The starting design was a helical minibinder of 73 residues that sat with its first and third helices against a bacterial HTH arsR-type domain-containing protein. All structures and binding effects here were computed rather than measured, and they may be mistaken.

Target sequence: MPKTLPVLDVSGPICCAPVSAAPMTDESALHVALRLKALADPVRIKLMSILLTTSEGEVCTCDLATGVGLSESTVSHHLGQLKKAGMVQAVRRGMNVFYSARPDALDALRVVLDPNCCA

Starting binder sequence: SSSDRENIAKAANAFVDLLEAIIRNPGGDDAEVERKRAEFRAALARVKSPAWKELFRAEYSDLIEVWEELRRS

Predicted starting complex, target first:
């Protein structure tokens, strides 16, 4: 019986890679760039603003759409891009989908780039 | 060099601080955003690595264009 070898990265977590040693094509630099590109859009910044400042902890797609003045289908597309980039998370409650900002999204950008993250 | 690693880290933290300030204050006259913007530009000026400096410059330019659009809307 062959054992399945771990496919996951054996070089350690991203936060243990020195920033000054990381090439532009390094996974950490690419990961940062992908998250920054997901936020380089006025609609997605507004969505993140609502999610980070809400007292409710999470917001349904309908209320997000009202908040940015766009259709639910348009907002759902933008939320999908934020979710794919690791910025938001979604929970289905009955017929509605609720979104929240991931608590670690912005901190993950700091941690990846902090030379002392694994110290 | 080890000093450029520190400068890159400082620029990265200042960029995320600027990004967070914009997200939390998207449409206002916001002295906090302008303060973080100045802090980022000062930190970036110390970065020697051309690759990291160009990355942060491009991302900063895109972010500021988004911020200006938010302020006008």
């Amino acid at each position: 019986m062959p054992k399945t070898l771990p496919v996951l990265d054996v070089s350690g977590p991203i936060c243990c890679a020195p920033v000054s040693a990381a090439p532009m094509t390094d996974e950490s630099a690419l990961h940062v760039a992908l998250r920054l590109k997901a936020l380089a859009d006025p609609v997605r910044i507004k969505l993140m603003s609502i999610l980070l400042t809400t007292s409710e902890g999470e917001v349904c797609t309908c209320d997000l759409a009202t908040g940015v003045g766009l259709s639910e289908s348009t907002v759902s597309h933008h939320l999908g891009q934020l979710k794919k980039a690791g910025m938001v998370q979604a929970v289905r409650r009955g017929m509605n989908v609720f979104y929240s900002a991931r608590p670690d999204a912005l901190d993950a950008l700091r941690v990846v780039l902090d030379p002392n993250c694994c110290a | 060099s080890s000093s450029d690693r520190e400068n890159i880290a400082k620029a990265a933290n200042a960029f995320v601080d600027l990004l967070e300030a914009i997200i939390r204050n998207p449409g206002g006259d916001d002295a906090e955003v302008e303060r973080k913007r100045a802090e980022f530009r000062a930190a970036l000026a110390r970065v020697k690595s051309p690759a990291w400096k160009e990355l942060f410059r491009a991302e900063y330019s895109d972010l500021i264009e988004v911020w200006e659009e938010l302020r006008r809307s």

On binder helix 1, F15, V16 and L19 lay against the target's L36, L109 and L39 respectively, while D17 and E20 formed salt bridges with target R110. Binder I23 met the target's I45, M48 and S49. On binder helix 3, W52 touched target V19 and L113, E59 and D62 paired with target K37, and V66, E69 and L70 gathered around target P42.

Adding F15Y and V66L to the binder was predicted to make binding far weaker. Binder F15 had rested on target L36, and V66 on target A40, D41 and P42. Both swaps added bulk and may have crowded the interface, but the variant could not be placed reliably and neither swap was tested alone. The starting sequence remained the working design, meaning the best so far and the basis for the next variant.

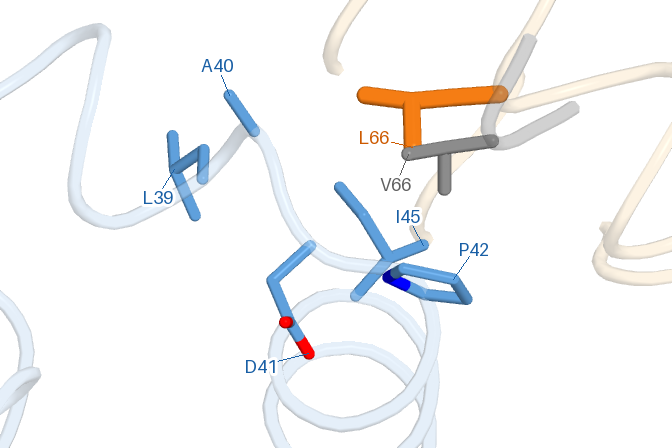
V66L beside target A40, D41 and P42, with the old side chain gray, the new one orange and target residues blue. Dashes in these pictures mark polar contacts in a single prediction; the description keeps to bonds found in a majority of the models.

It seemed from the modelling that I23V with R24W left affinity much lower, and the pair was dropped. Binder I23 had fitted against target I45, M48 and S49, whereas R24 had no lasting partner. No dependable pose emerged, so the cost of a shorter valine could not be told from that of a bulky tryptophan.

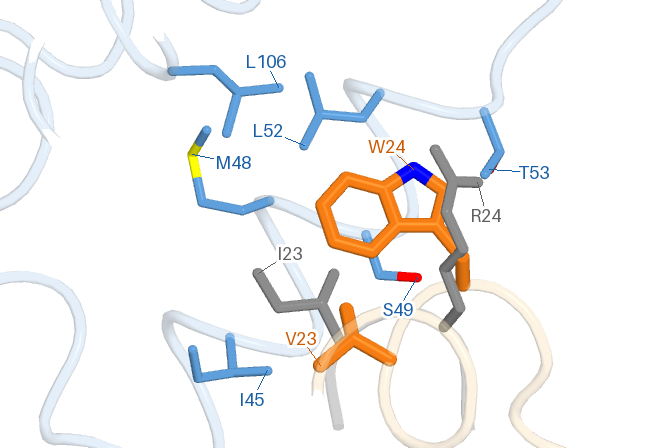
I23V and R24W near target I45, M48, S49 and L52.

The binder bearing P26V was predicted to stick better than the working design, and took its place. In the loop after helix 1, valine touched target S49 just as proline had, while binder A51 lost contact with target M24. The contacts did not explain the gain, though removing the proline ring may have let the loop settle differently.

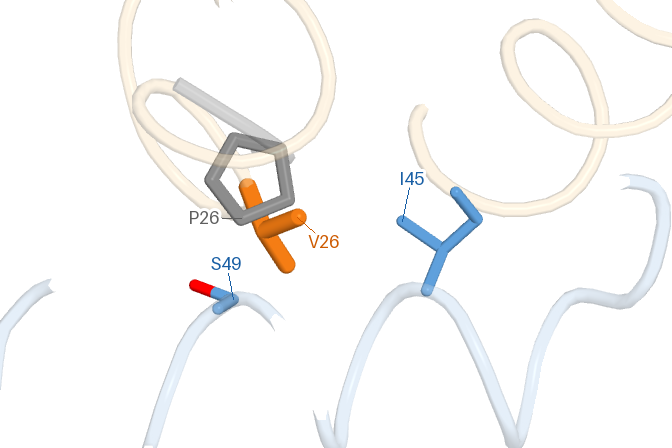
P26V beside target I45 and S49.

Given V16L, the binder was expected to bind worse, so valine stayed. Leucine, in the middle of helix 1, kept the contacts with target L109 and R110 and also reached L113. Touching more of the target did not help, perhaps because the longer side chain fitted less comfortably between the closely packed helices.

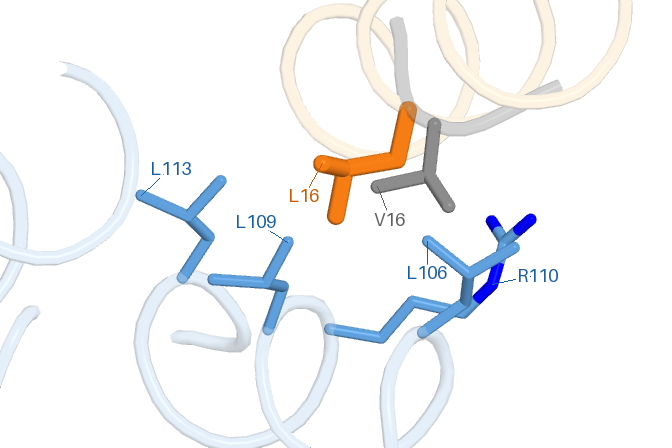
V16L among target L106, L109, R110 and L113.

The computed affinity of the W52Y and L55F variant was higher than that of the working design, and both helix 3 swaps were kept. Tyrosine gave up tryptophan's contact with target L113 but hydrogen bonded to the backbone of target V19 and S20. Binder L55 had only grazed target M24, whereas phenylalanine lay against target V32, L36 and L113. The new hydrogen bonds, the better covered hydrophobic patch, or both could have accounted for the gain.

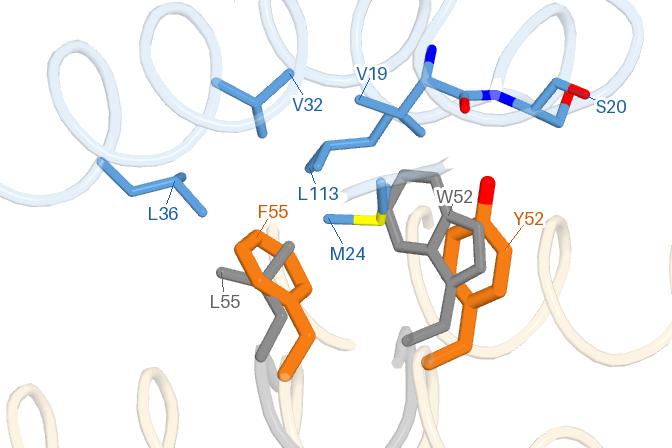
W52Y and L55F with target V19, S20, V32, L36 and L113.

Introducing F55A and D62H made predicted binding far weaker, and neither was retained. Alanine could not reach the patch that binder F55 had covered. Histidine touched target A40 but lacked the salt bridges that D62 had made with target K3 and K37. Hydrophobic packing and charge pairing thus went together, leaving their shares of the loss unknown.

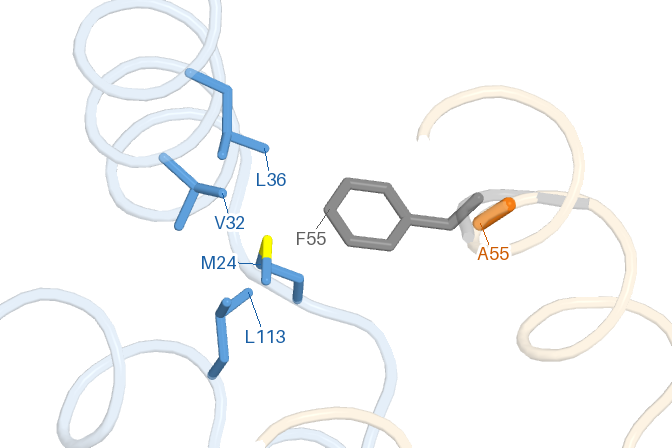
F55A facing target V32, L36 and L113.

On its own, I23A appeared to leave the computed affinity much lower, so isoleucine stayed. Alanine preserved the backbone hydrogen bond to target S49 but lost the side chain's packing against target I45, M48, S49 and L52. A new hydrogen bond from binder R24 to the backbone of target L52 did not make up for it, suggesting that this spot needed hydrophobic bulk.

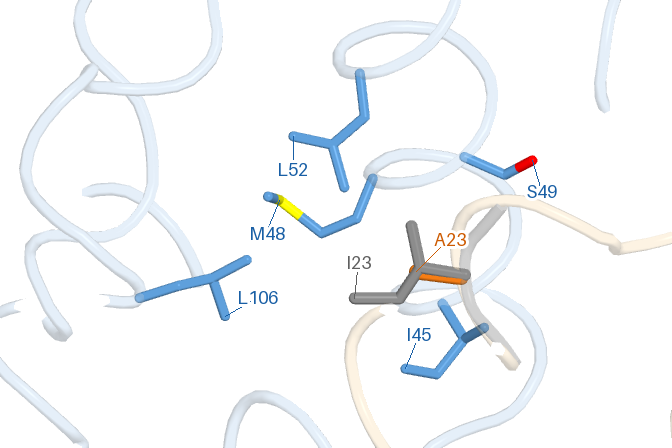
I23A beside target I45, M48, S49 and L52.

The binder carrying V16L and I23L was modelled as holding the target far less well than the working design, and was set aside. Binder L16 gained target L113 but lost L106 and R110, while binder L23 stopped packing against target S49 despite keeping the backbone hydrogen bond. V16L alone had cost less in an earlier design, hinting that isoleucine's shape mattered at position 23 as well as its size.

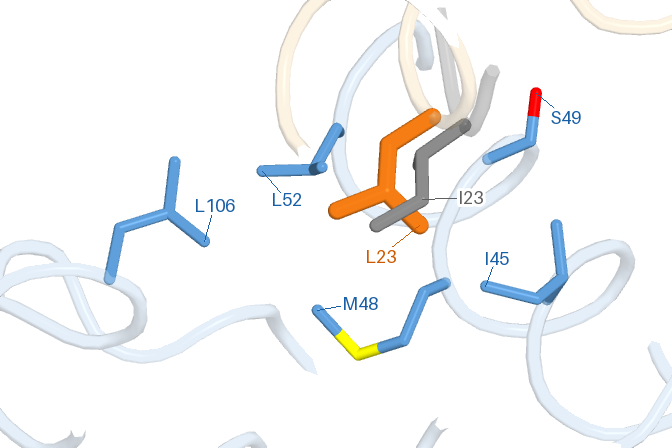
I23L among target I45, M48, S49 and L52.

With L19K, E20I and L70A, the binder was expected to bind far worse, and all were discarded. No trustworthy pose was found. Judging from the earlier contacts, lysine brought a charge to target L39, isoleucine removed a salt bridge to target R110, and alanine withdrew packing from target P42, I45 and K46. Any of these could have been costly.

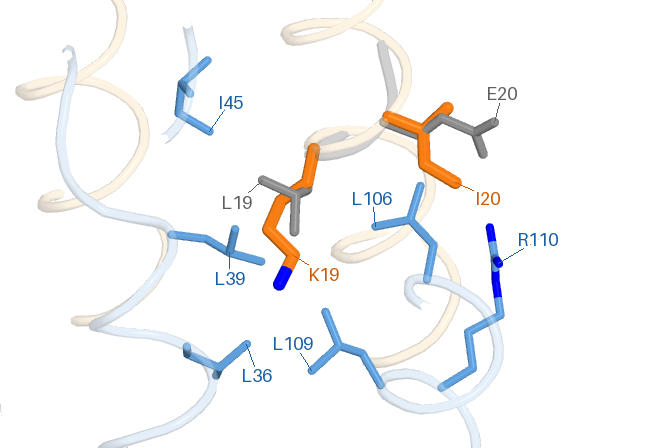
L19K and E20I laid onto the earlier pose, near target L39, L106 and R110.

The L19Y variant's predicted affinity fell far below that of the working design, so leucine stayed. Tyrosine still touched target L39 and reached I45, but binder F15, I23 and Y52 lost their respective contacts with target L36, L52 and M24. The large ring with its polar tip probably disturbed the surrounding fit.

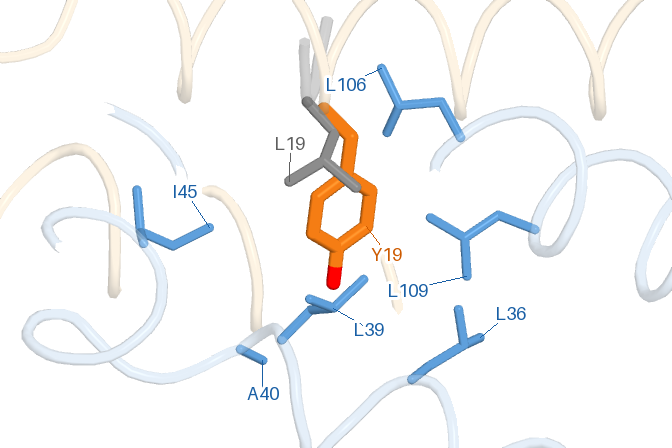
L19Y near target L36, L39 and I45.

Adding V16I, D17E and E69Q was computed to weaken binding greatly, and the working design stood. Binder I16 traded target L106 and R110 for L113, E17 lost the salt bridge to target R110, and Q69 only brushed target P42. Binder Y52 and F55 also let go of target V19 and V32 respectively. Each swap was chemically conservative, yet together they loosened contacts along both helices.

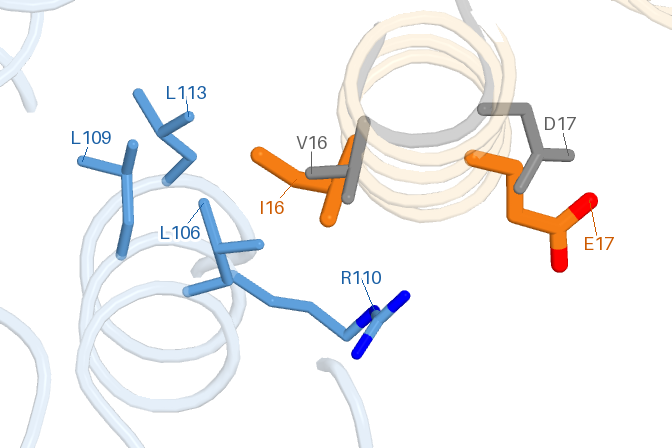
V16I and D17E beside target L106, L109, R110 and L113.

It appeared from the prediction that A12F, I22Y and V66S left affinity much lower, and none was kept. Binder A12 had sat against target L113, I22 had grazed target I45, and V66 had covered target A40 through P42. The new rings may have lacked room, or serine may have been too polar, but without a reliable pose the cause stayed open.

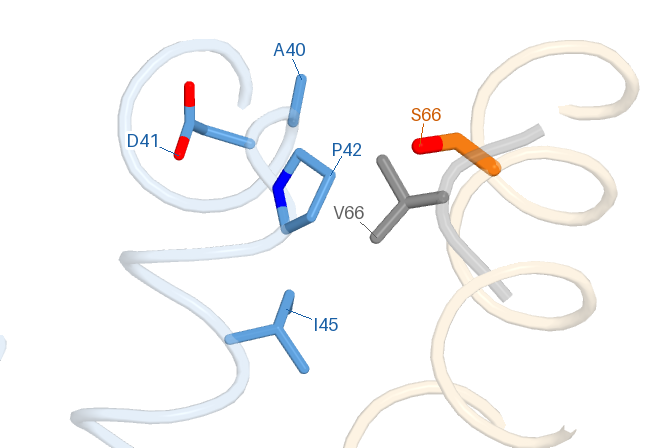
V66S beside target A40, D41 and P42.

The binder bearing L19M and F55L was predicted to stick far worse than the working design and went no further. Methionine still met target L39. Leucine at binder position 55 kept target V32 and picked up A33, but lost L36 and L113. That fitted the idea that an aromatic ring was needed to span the patch, although methionine may have shared the blame.

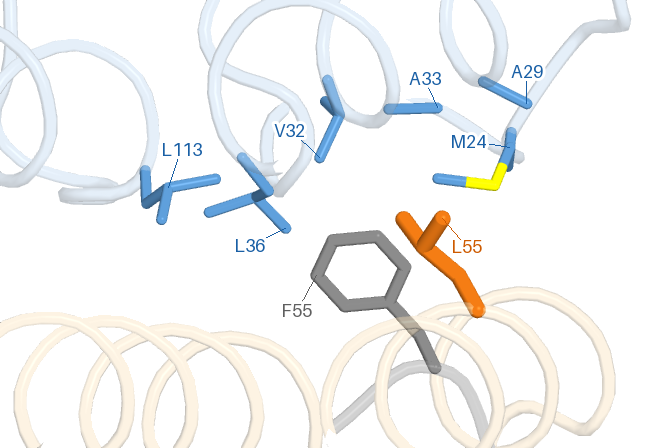
F55L with target V32, A33, L36 and L113.

Once given E6D, E59H and V66A, the binder was expected to bind better, and it became the working design. Binder D6 hydrogen bonded to target N116, where E6 had made no stable contact. Binder H59 added target A33 to the existing L36 contact, and A66 kept target A40 and D41 while releasing P42. Nearby, binder I22 took over target I45 from I23, which also lost target L52. A small shift in seating seemed plausible, but no single swap could be credited.

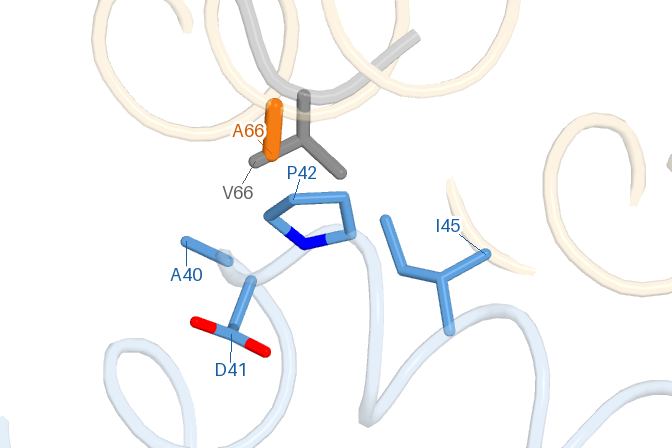
V66A near target A40, D41, P42 and I45.

For the V16Q and L19K variant, modelled affinity was far lower than for the working design, and both swaps were dropped. Between them, the old side chains had covered target L39, L106 and L109. The variant found no convincing placement, probably because burying an amide or a charge among leucines strips away water without offering a polar partner.

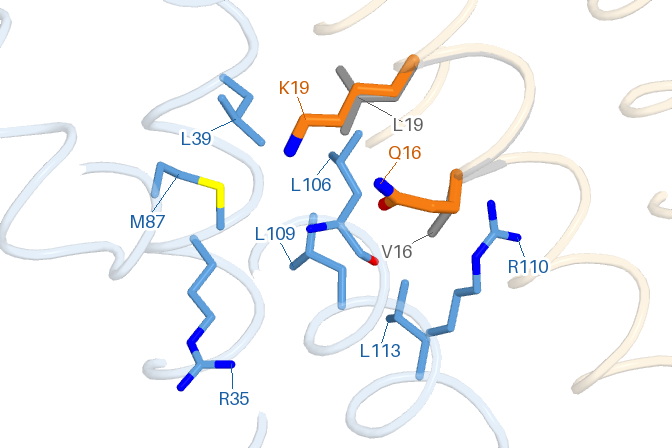
V16Q and L19K laid onto the earlier pose, near target L39, L106 and L109.

Putting S1G and G28K into the binder made about no difference to predicted binding, and they were not carried forward. Both loop positions lacked a steady target contact before and after, consistent with their tolerance. Binder F55 lost its contact with target V32 at no evident cost.

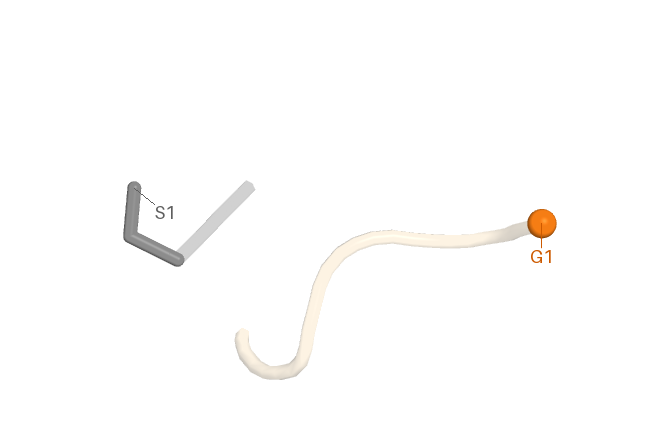
S1G, with the old binder laid onto the new pose and no target residue close enough to draw.

In the modelling, E20R seemed to leave affinity lower, so glutamate stayed. Arginine still lay against target L106 and found a salt bridge with target D107, but it placed a positive charge beside target R110, glutamate's former partner. Turning that attraction into repulsion likely outweighed the new pairing.

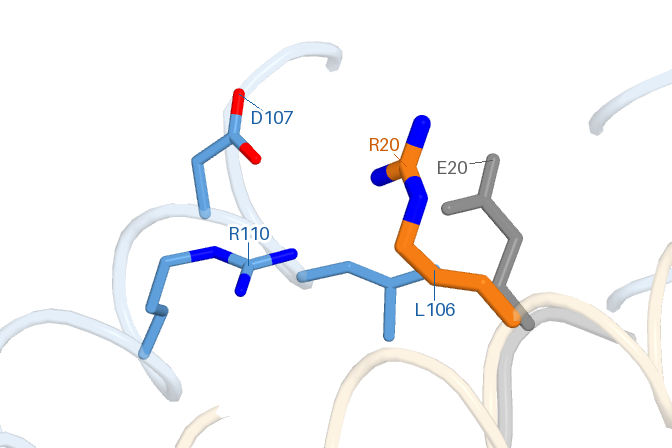
E20R beside target L106, D107 and R110.

The binder carrying D4F and A12G was computed to hold the target better than the working design, and replaced it. Binder position 4 had no persistent target contact with either side chain. Glycine only skimmed target L113, where alanine had packed, while binder A9 moved from target P115 to D114 and binder N13 lost a hydrogen bond to target R110. These contacts offered no clear reason for the gain.

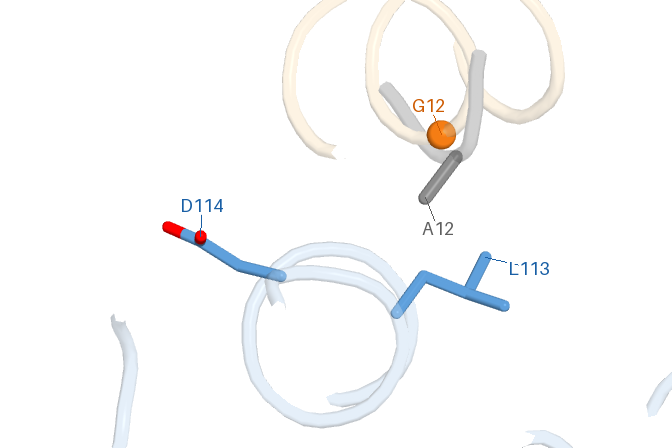
A12G near target L113 and D114.

Given D17S, the binder was expected to bind about as well as before, and aspartate was retained. Serine replaced the salt bridge to target R110 with a hydrogen bond, and binder N13 exchanged its backbone hydrogen bond to that arginine for another kind. A neutral polar contact apparently sufficed here, perhaps because binder E20 still supplied a negative charge.

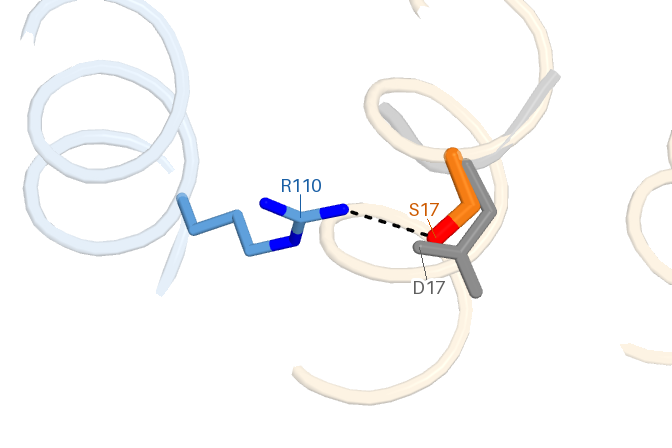
D17S beside target R110.

The best design overall carried D4F, E6D, A12G, P26V, W52Y, L55F, E59H and V66A. It was predicted to bind far better than the starting design, with a confidently modelled interface.

Final binder sequence: SSSFRDNIAKAGNAFVDLLEAIIRNVGGDDAEVERKRAEFRAALARVKSPAYKEFFRAHYSDLIEAWEELRRS

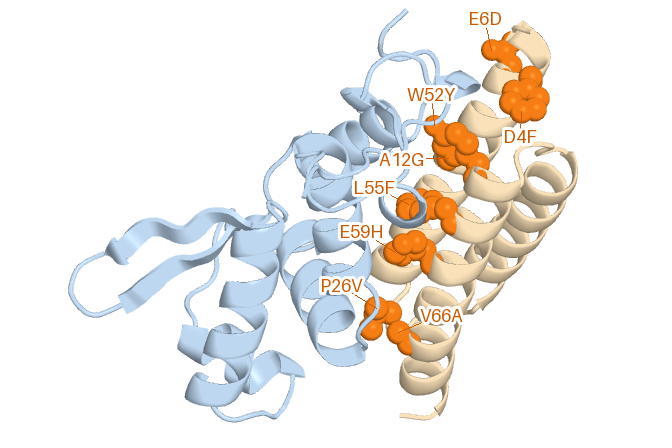
The final complex, with the target pale blue, the binder pale orange and side chains that differ from the start as orange spheres.

Taken together, the predictions favored a closely fitted hydrophobic face on binder helix 1: V16 against target L106, L109 and R110, L19 against target L39 and L106, and I23 against target M48 and S49. Single swaps supported each of these, along with valine over proline at binder position 26. Beside target R110, they favored glutamate at binder position 20 and accepted aspartate or serine at 17.

On helix 3, the favored designs put F55 on target L36 and L113, H59 on target L36 and K37, a small A66 on target A40 and D41, and L70 on target P42, I45 and K46. These preferences were less certain because they came from combined swaps, and binder Y52 was no longer among the final contacts. The changes to avoid, by these predictions, were enlarging binder V16 or L19, putting polar groups in their place, shortening or reshaping I23, shrinking F55, and setting a positive charge next to target R110.